An arginine near the beginning of the chain, with a tyrosine right beside it, marks a largely helical binding site on the target, ATP synthase subunit delta from an unclassified Candidatus Margulisiibacteriota bacterium. Against it we have a three-helix minibinder of 63 residues. All structures and binding effects here come from computation, and none has been measured in a lab.

Target: MDNRMVIARYVQSLIDAIQEKDLDVTLVILIHLKKIFDDNKKIYLYLKDPRVSDVEKIGMFNEILIRIQPINNYIMNFFILIVTEKRIMYLDGMLTLIEEKYNELMGIVYAVIHTPFPLSDTNVEAAIASLEKRLEKKIILNVKINKSLIGGIVITYLDKFINLSLQSRLEEFREL

Starting binder: MRKPYEEMTPEEREEYDRRDREELKAYLRPGSPKSAEFERLLEEALAQASGRRRRIVDEVLGR

Computed backbone of the complex, before any changes:
């Protein structure tokens, strides 16, 4: 079975199992766990060690969860399922897909401003507000410097782009 | 399964995938009959104290 098929199956099954009222909170906790695992590879080494029993691995997940959030039974069942089915190798991919699904559910759009010069915090905030008004979605914005841009700022999001002259865009941000 | 997934027709794959998703969901829902085994495994893990496990978590989380 293809790795993407396993990942998608587990993630979709989890999302479908969670009651609607609990969905956003549960996914947020999982995204938080993703950051912890990404920053602390020792946890993955422990979990992937074939000499560590299933019960020990389950205990590790529980120990981490109780320190971050109250125990969430969907999350505990998800991790126990992954341990008992020997799917820990897919865990990182599952957490990545969960983050993507959360962003889709919450209407969050990641956007990048490509600019030849640094932007002030005020200009960044204005760009976020303008995009949020235009797209009617929450914007998470990143700024990338590209000195090759002449006379314009490029904003990319959802595989689209907006090409703006610097003067026109600064006036728009100020007008809010 | 007698037939490998790769040899299944599209219709056979859809039914296999549907059954598998329903089974996974049943394990994931708290309080379901299939998830009761998971509650027992967690209880066993809690009863089996591990200083090694705790030290790793303390080190990782800055405790």
């Amino acid at each position: 079975m293809d790795n993407r098929m396993v990942i998608a199956r587990y993630v979709q099954s989890l999302i479908d199992a969670i009651q609607e009222k609990d969905l956003d909170v549960t996914l947020v906790i999982l995204i938080h766990l993703k950051k912890i695992f990404d920053d602390n590879k020792k946890i993955y080494l422990y979990l992937k060690d074939p000499r560590v029993s299933d019960v020990e691995k389950i205990g590790m997940f529980n120990e981490i969860l109780i320190r971050i959030q109250p125990i969430n039974n969907y999350i505990m069942n998800f991790f126990i399922l992954i341990v008992t089915e020997k799917r820990i190798m897919y865990l990182d991919g599952m957490l990545t897909l969960i983050e993507e699904k959360y962003n889709e559910l919450m209407g969050i759009v990641y956007a990048v401003i490509h600019t030849p010069f640094p932007l002030s915090d005020t200009n960044v905030e204005a760009a976020i507000a303008s995009l949020e008004k235009r797209l009617e979605k929450k914007i998470i914005l990143n700024v990338k410097i590209n000195k090759s841009l002449i006379g314009g700022i490029v904003i990319t999001y959802l595989d689209k782009f907006i090409n703006l002259s610097l003067q026109s865009r600064l006036e728009e941000f100020r007008e809010l | 399964m007698r037939k490998p997934y790769e040899e299944m027709t599209p219709e056979e794959r859809e039914e296999y995938d549907r059954r598998d998703r329903e089974e996974l969901k049943a394990y994931l829902r708290p309080g379901s009959p299939k998830s009761a085994e998971f509650e027992r495994l967690l209880e066993e893990a809690l009863a089996q104290a591990s200083g090694r496990r705790r030290r790793i978590v303390d080190e990782v989380l800055g405790r």

That arginine is the target's Arg9, which forms salt bridges with Asp17 and Asp20 in the binder's first helix. The second helix lies along the target's Val55, Ile58 and Ile80, and the third sits against its Tyr46, Met60 and Arg67. Each trial mutates the working design, the best one so far.

The first trial is R29F/E59D. The binder's Arg29, in a loop, rests on the target's Ala17, while its Glu59 forms a salt bridge with the target's Lys42. The pair is predicted to bind more weakly. Asp59 keeps the bridge, but Phe29 only grazes the target's Ala17 and Asn77. The ring may suit this spot poorly, though the two mutations cannot be judged separately.

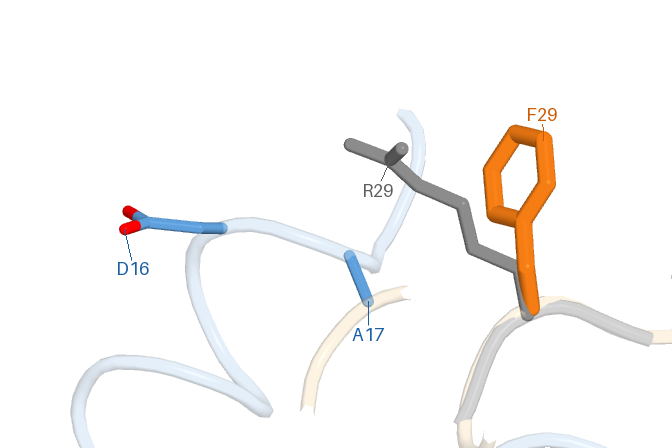
R29F near the target's Asp16 and Ala17, with the old side chain in gray, the new one in orange and target residues in blue. In every panel, a dashed line is a polar contact in that particular model; the description keeps to bonds found in a majority of the models.

S35Y replaces a serine in the second helix that just brushes the target's Asn77. Predicted affinity falls sharply. The model no longer places the binder with confidence, so there are no contacts to interpret, but there may simply be no room for a large ring.

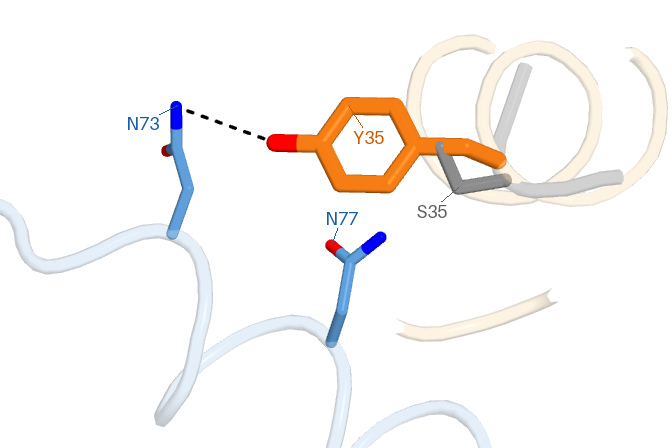
S35Y beside the target's Asn73 and Asn77.

L24R changes a first-helix leucine that lies against the target's Arg9, Tyr10 and Ser13. The result is a better predicted binder and becomes the working design. Arg24 keeps those contacts, reaches the target's Leu81 and hydrogen bonds to its Ser13, while the binder's Tyr5 gains a hydrogen bond to Arg9. Arginine probably suits this mixed surface because its long stem can pack like leucine while its tip donates hydrogen bonds.

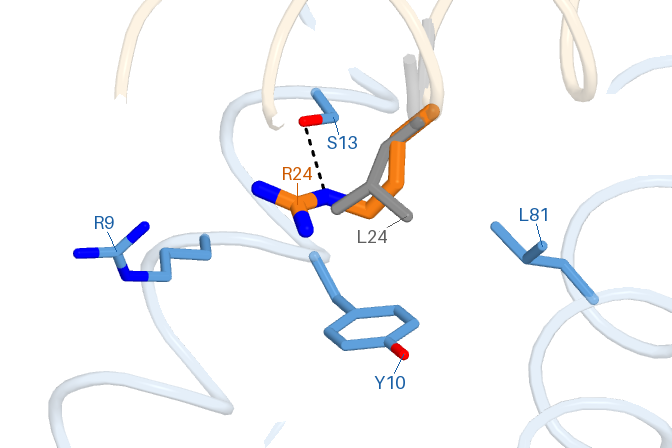
L24R among the target's Arg9, Tyr10, Ser13 and Leu81.

Next is P30Y, at a loop proline nestled against the target's Asn73 and Tyr74. This version is predicted to bind much more weakly. Tyr30 loses both partners and only skims the target's Asn77, and contacts slip elsewhere too. Proline restricts the backbone, so it may be holding the loop in a shape that fits.

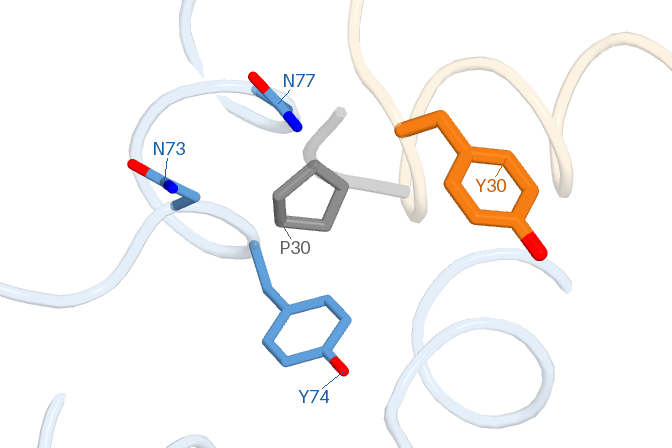
P30Y with the target's Asn73, Tyr74 and Asn77.

K25P puts proline into the first helix, where the lysine touches the target's Ser13, Asp16 and Ala17. Predicted affinity decreases. Pro25 touches the same residues, but the binder's Arg24 loses its hydrogen bond to Ser13, despite gaining a salt bridge to the target's Glu85. Proline lacks the backbone hydrogen a helix relies on and likely disturbs its neighbors.

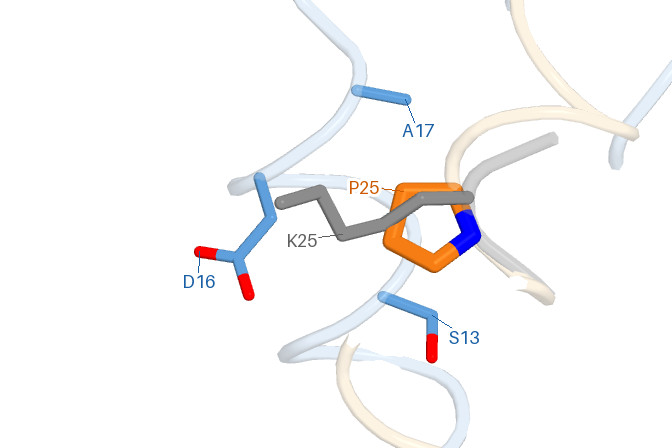
K25P facing the target's Ser13, Asp16 and Ala17.

R21H, also in the first helix, replaces an arginine that hardly reaches the target's Ser13. Predicted affinity rises, and the mutation joins the working design. His21 settles against the target's Gln12, Ser13 and Asp16, hydrogen bonding to the last two. A compact ring that can both donate and accept hydrogen bonds seems well matched to this polar patch.

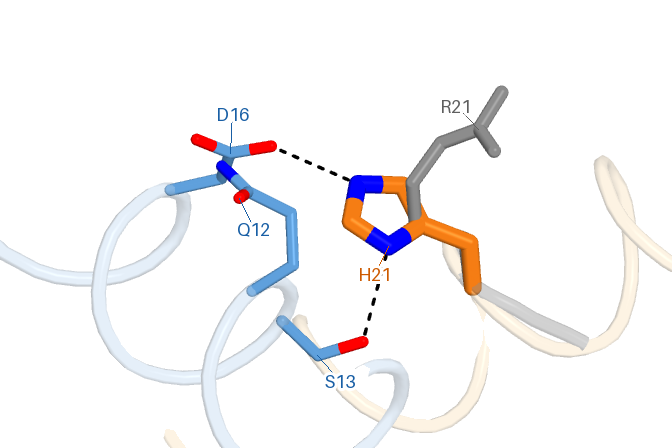
R21H alongside the target's Gln12, Ser13 and Asp16.

Q48E alters a second-helix glutamine in faint contact with the target's Val55 and Glu56. Predicted affinity is essentially unchanged, so the glutamine stays. Glu48 brings a negative charge close to Glu56, but this peripheral position is probably exposed enough for water to soften the repulsion.

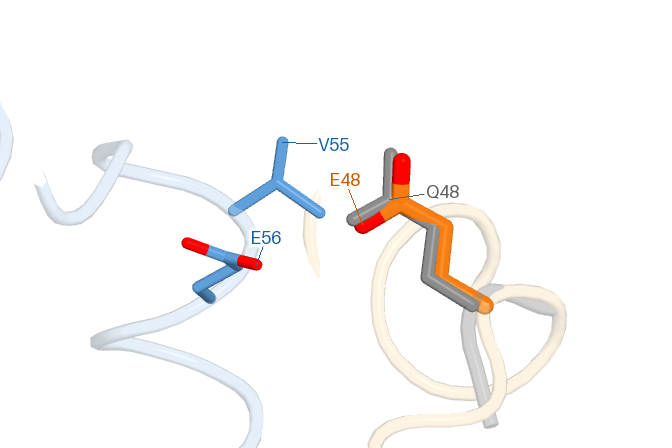
Q48E near the target's Val55 and Glu56.

L28M mutates a first-helix leucine surrounded by the target's Ser13, Leu14, Ala17, Asn77, Phe78 and Leu81, with a backbone hydrogen bond to Asn77. The variant is predicted to bind about as well and is not adopted. Met28 keeps the hydrogen bond and most of the packing, suggesting that a similar hydrophobic side chain can fill this pocket.

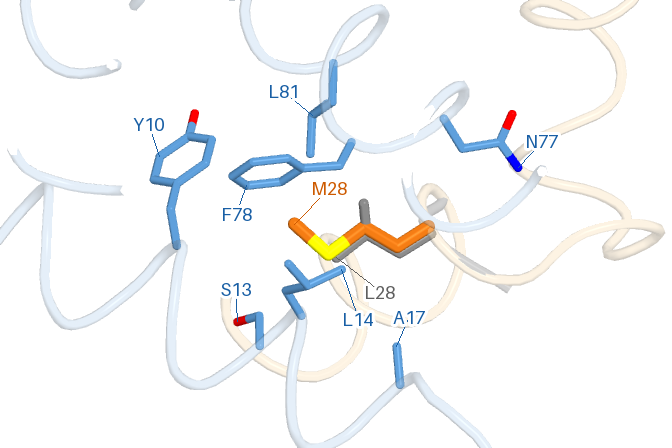
L28M amid target residues including Leu14, Asn77, Phe78 and Leu81.

L42T shortens a second-helix leucine that leans on the target's Asn62 and Met76. Predicted affinity holds roughly steady, and the working design is left alone. Thr42 makes only light contact with those two and with the target's Ile58 and Ile80, so the leucine's packing apparently contributes little.

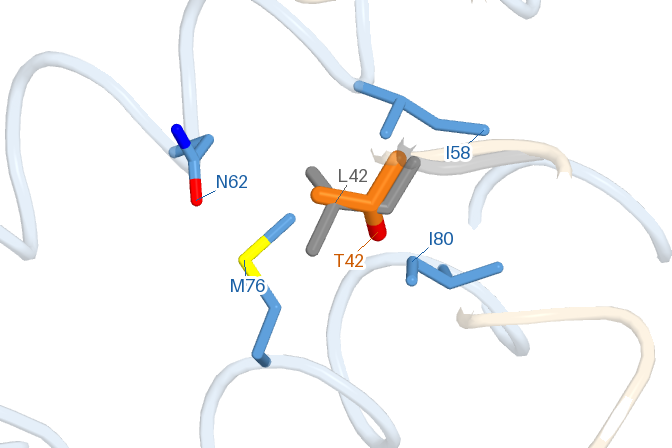
L42T with the target's Ile58, Asn62, Met76 and Ile80.

L46R/R53G changes two helices at once. The binder's Leu46 scarcely meets the target's Asn62, while its Arg53 lies across the target's Gly59 and Met60. The double mutant is predicted to bind more tightly, and both mutations are carried forward. Arg46 hydrogen bonds to Asn62, Gly53 makes little contact, and the binder's Ser50 gains a hydrogen bond to the target's Tyr46. The new arginine may supply a useful polar contact, or the glycine may let the third helix settle, but this trial cannot apportion the credit.

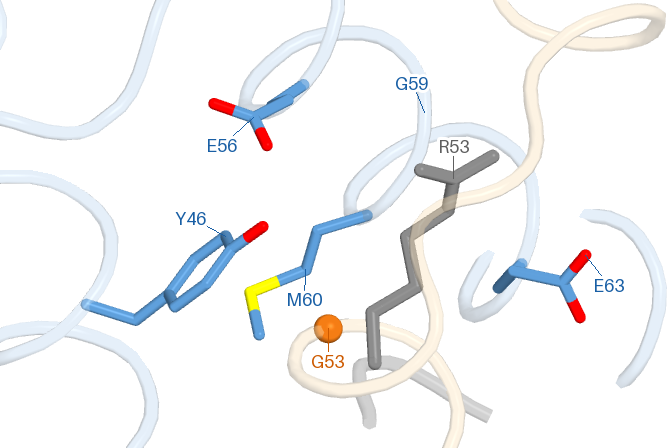
R53G with target residues including Tyr46, Gly59 and Met60.

Q48L returns to the binder's glutamine that grazes the target's Val55. There is no real change in predicted affinity, and the mutation is set aside. Leu48 does rest against Val55, but as with glutamate, the side chain at this edge seems to matter little.

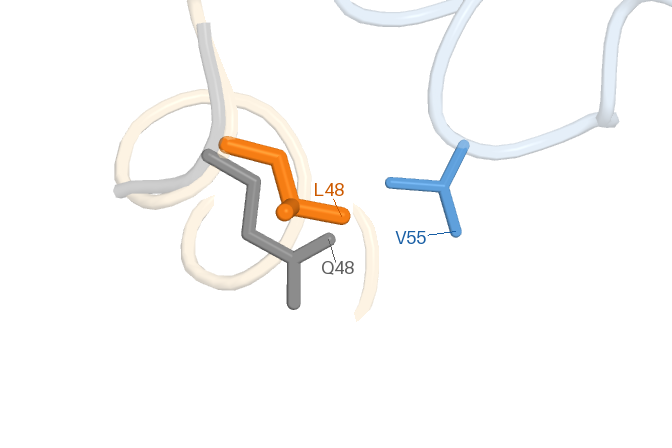
Q48L next to the target's Val55.

H21R/P30N swaps the binder's histidine, hydrogen bonded to the target's Ser13 and Asp16, and its proline, set against the target's Asn73 and Tyr74. This is a far poorer predicted binder. Both new residues make only glancing contact, and the binder's Tyr5 and Asp17 lose their hold on the target's Arg9. Reversing R21H plausibly costs something, but the loop mutation could also be responsible.

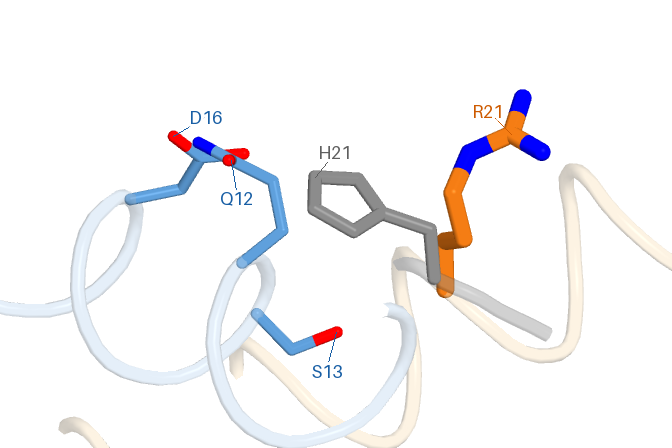
H21R near the target's Gln12, Ser13 and Asp16.

H21S/F38T shrinks the same histidine along with a second-helix phenylalanine that covers the target's Asn77, Ile80 and Leu81. Predicted affinity falls. Ser21 makes neither of the histidine's hydrogen bonds, and Thr38 retains only a light touch on Ile80. Both look too short for their sites, and either could explain the loss.

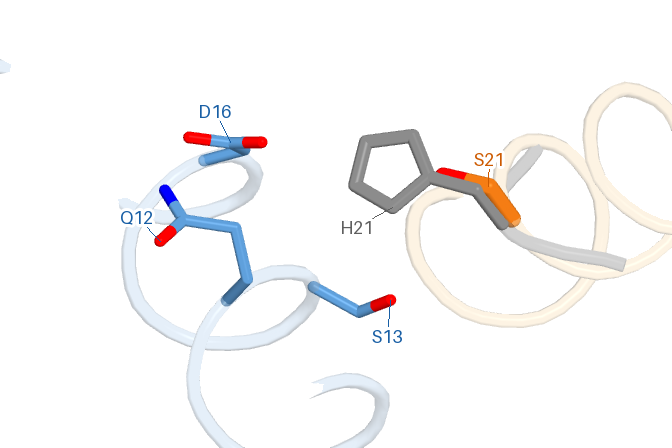
H21S opposite the target's Gln12, Ser13 and Asp16.

P30N now appears alone, replacing the proline that meets the target's Asn73 and Tyr74. Predicted affinity decreases steeply, so this mutation could account for much of the loss with H21R/P30N. Like tyrosine, asparagine leaves both partners and merely brushes the target's Asn77. Two such different replacements behaving alike points to proline's shape and rigidity.

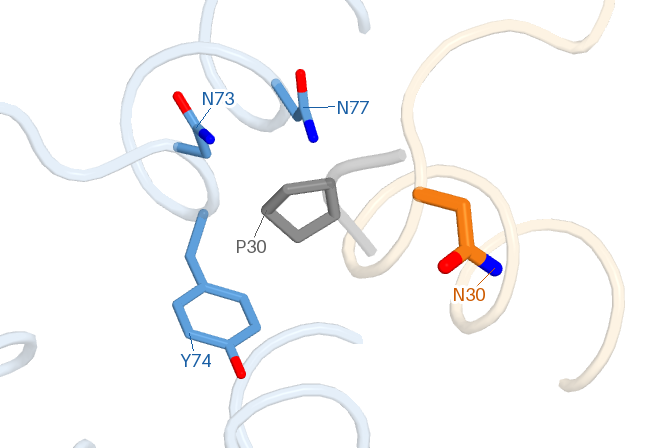
P30N by the target's Asn73, Tyr74 and Asn77.

R54E reverses the charge of a third-helix arginine lying against the target's Glu63. The variant is predicted to bind much as before, and Arg54 is retained. Glu54 still touches Glu63 despite their like charges, and the contacts do not explain why this is tolerated.

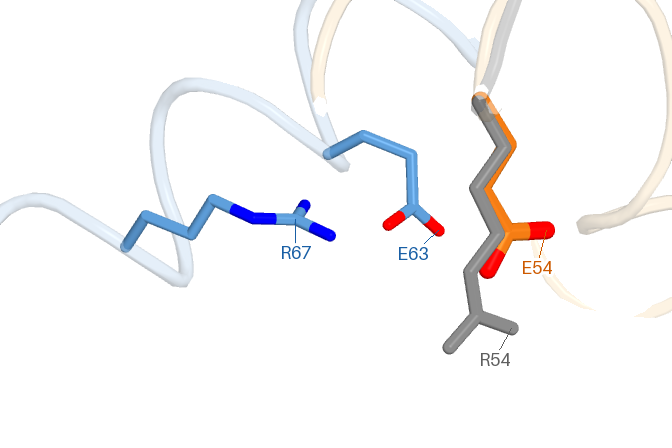
R54E with the target's Glu63 and Arg67.

L28E puts an acid in place of the leucine enclosed by the target's Leu14, Phe78, Leu81 and their neighbors. It is predicted to bind far more weakly. Glu28 touches only the target's Ala17, the backbone hydrogen bond to Asn77 is gone, and the binder's His21 and Arg24 lose contacts too. The likely cause is the cost of burying a charge in an oily pocket that accepted methionine.

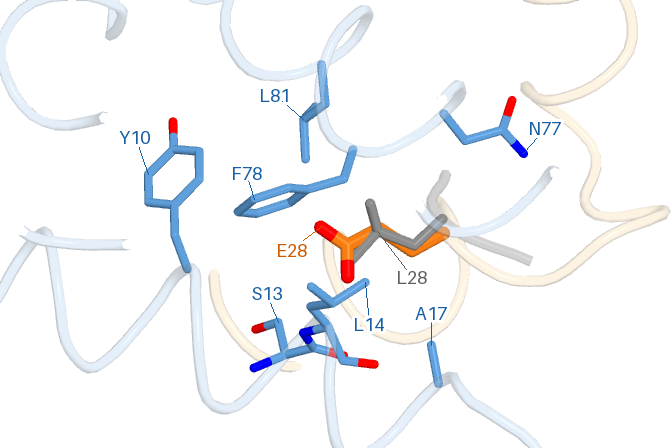
L28E with target residues including Leu14, Ala17, Phe78 and Leu81.

The best design overall carries R21H/L24R/L46R/R53G. It is a far better predicted binder than the starting design, and its interface is modelled with confidence.

Final binder: MRKPYEEMTPEEREEYDRRDHEERKAYLRPGSPKSAEFERLLEEARAQASGRGRRIVDEVLGR

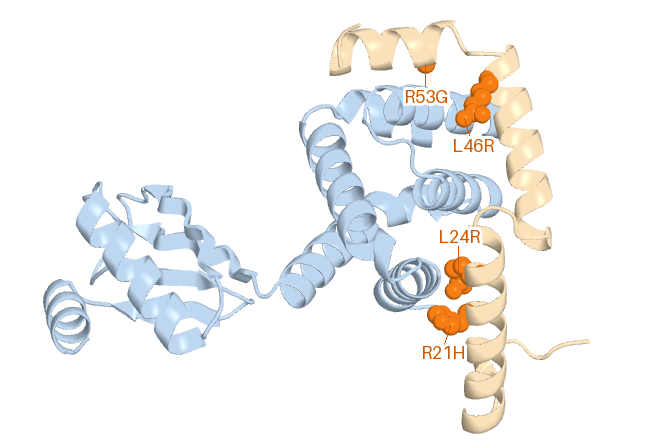
The final complex, with the target in pale blue, the binder in pale orange and side chains that differ from the start as orange spheres.

For this target, the predictions favor a hydrophobic anchor with polar contacts beside it. Binder position 28 needs leucine or methionine for the pocket formed by the target's Leu14, Phe78 and Leu81, and position 30 needs proline against the target's Asn73 and Tyr74. Histidine at binder position 21 and arginine at 24 supply hydrogen bonds around the target's Ser13. The binder's Arg46 and Gly53 are favored as a pair, and its Phe38 and Arg29 are worth keeping, though neither was tested alone. Binder positions 42, 48 and 54 tolerate the changes tried. The things to avoid are a negative charge at binder position 28, a bulky ring at 35, a helix-disrupting proline at 25 and the loss of the loop proline at 30.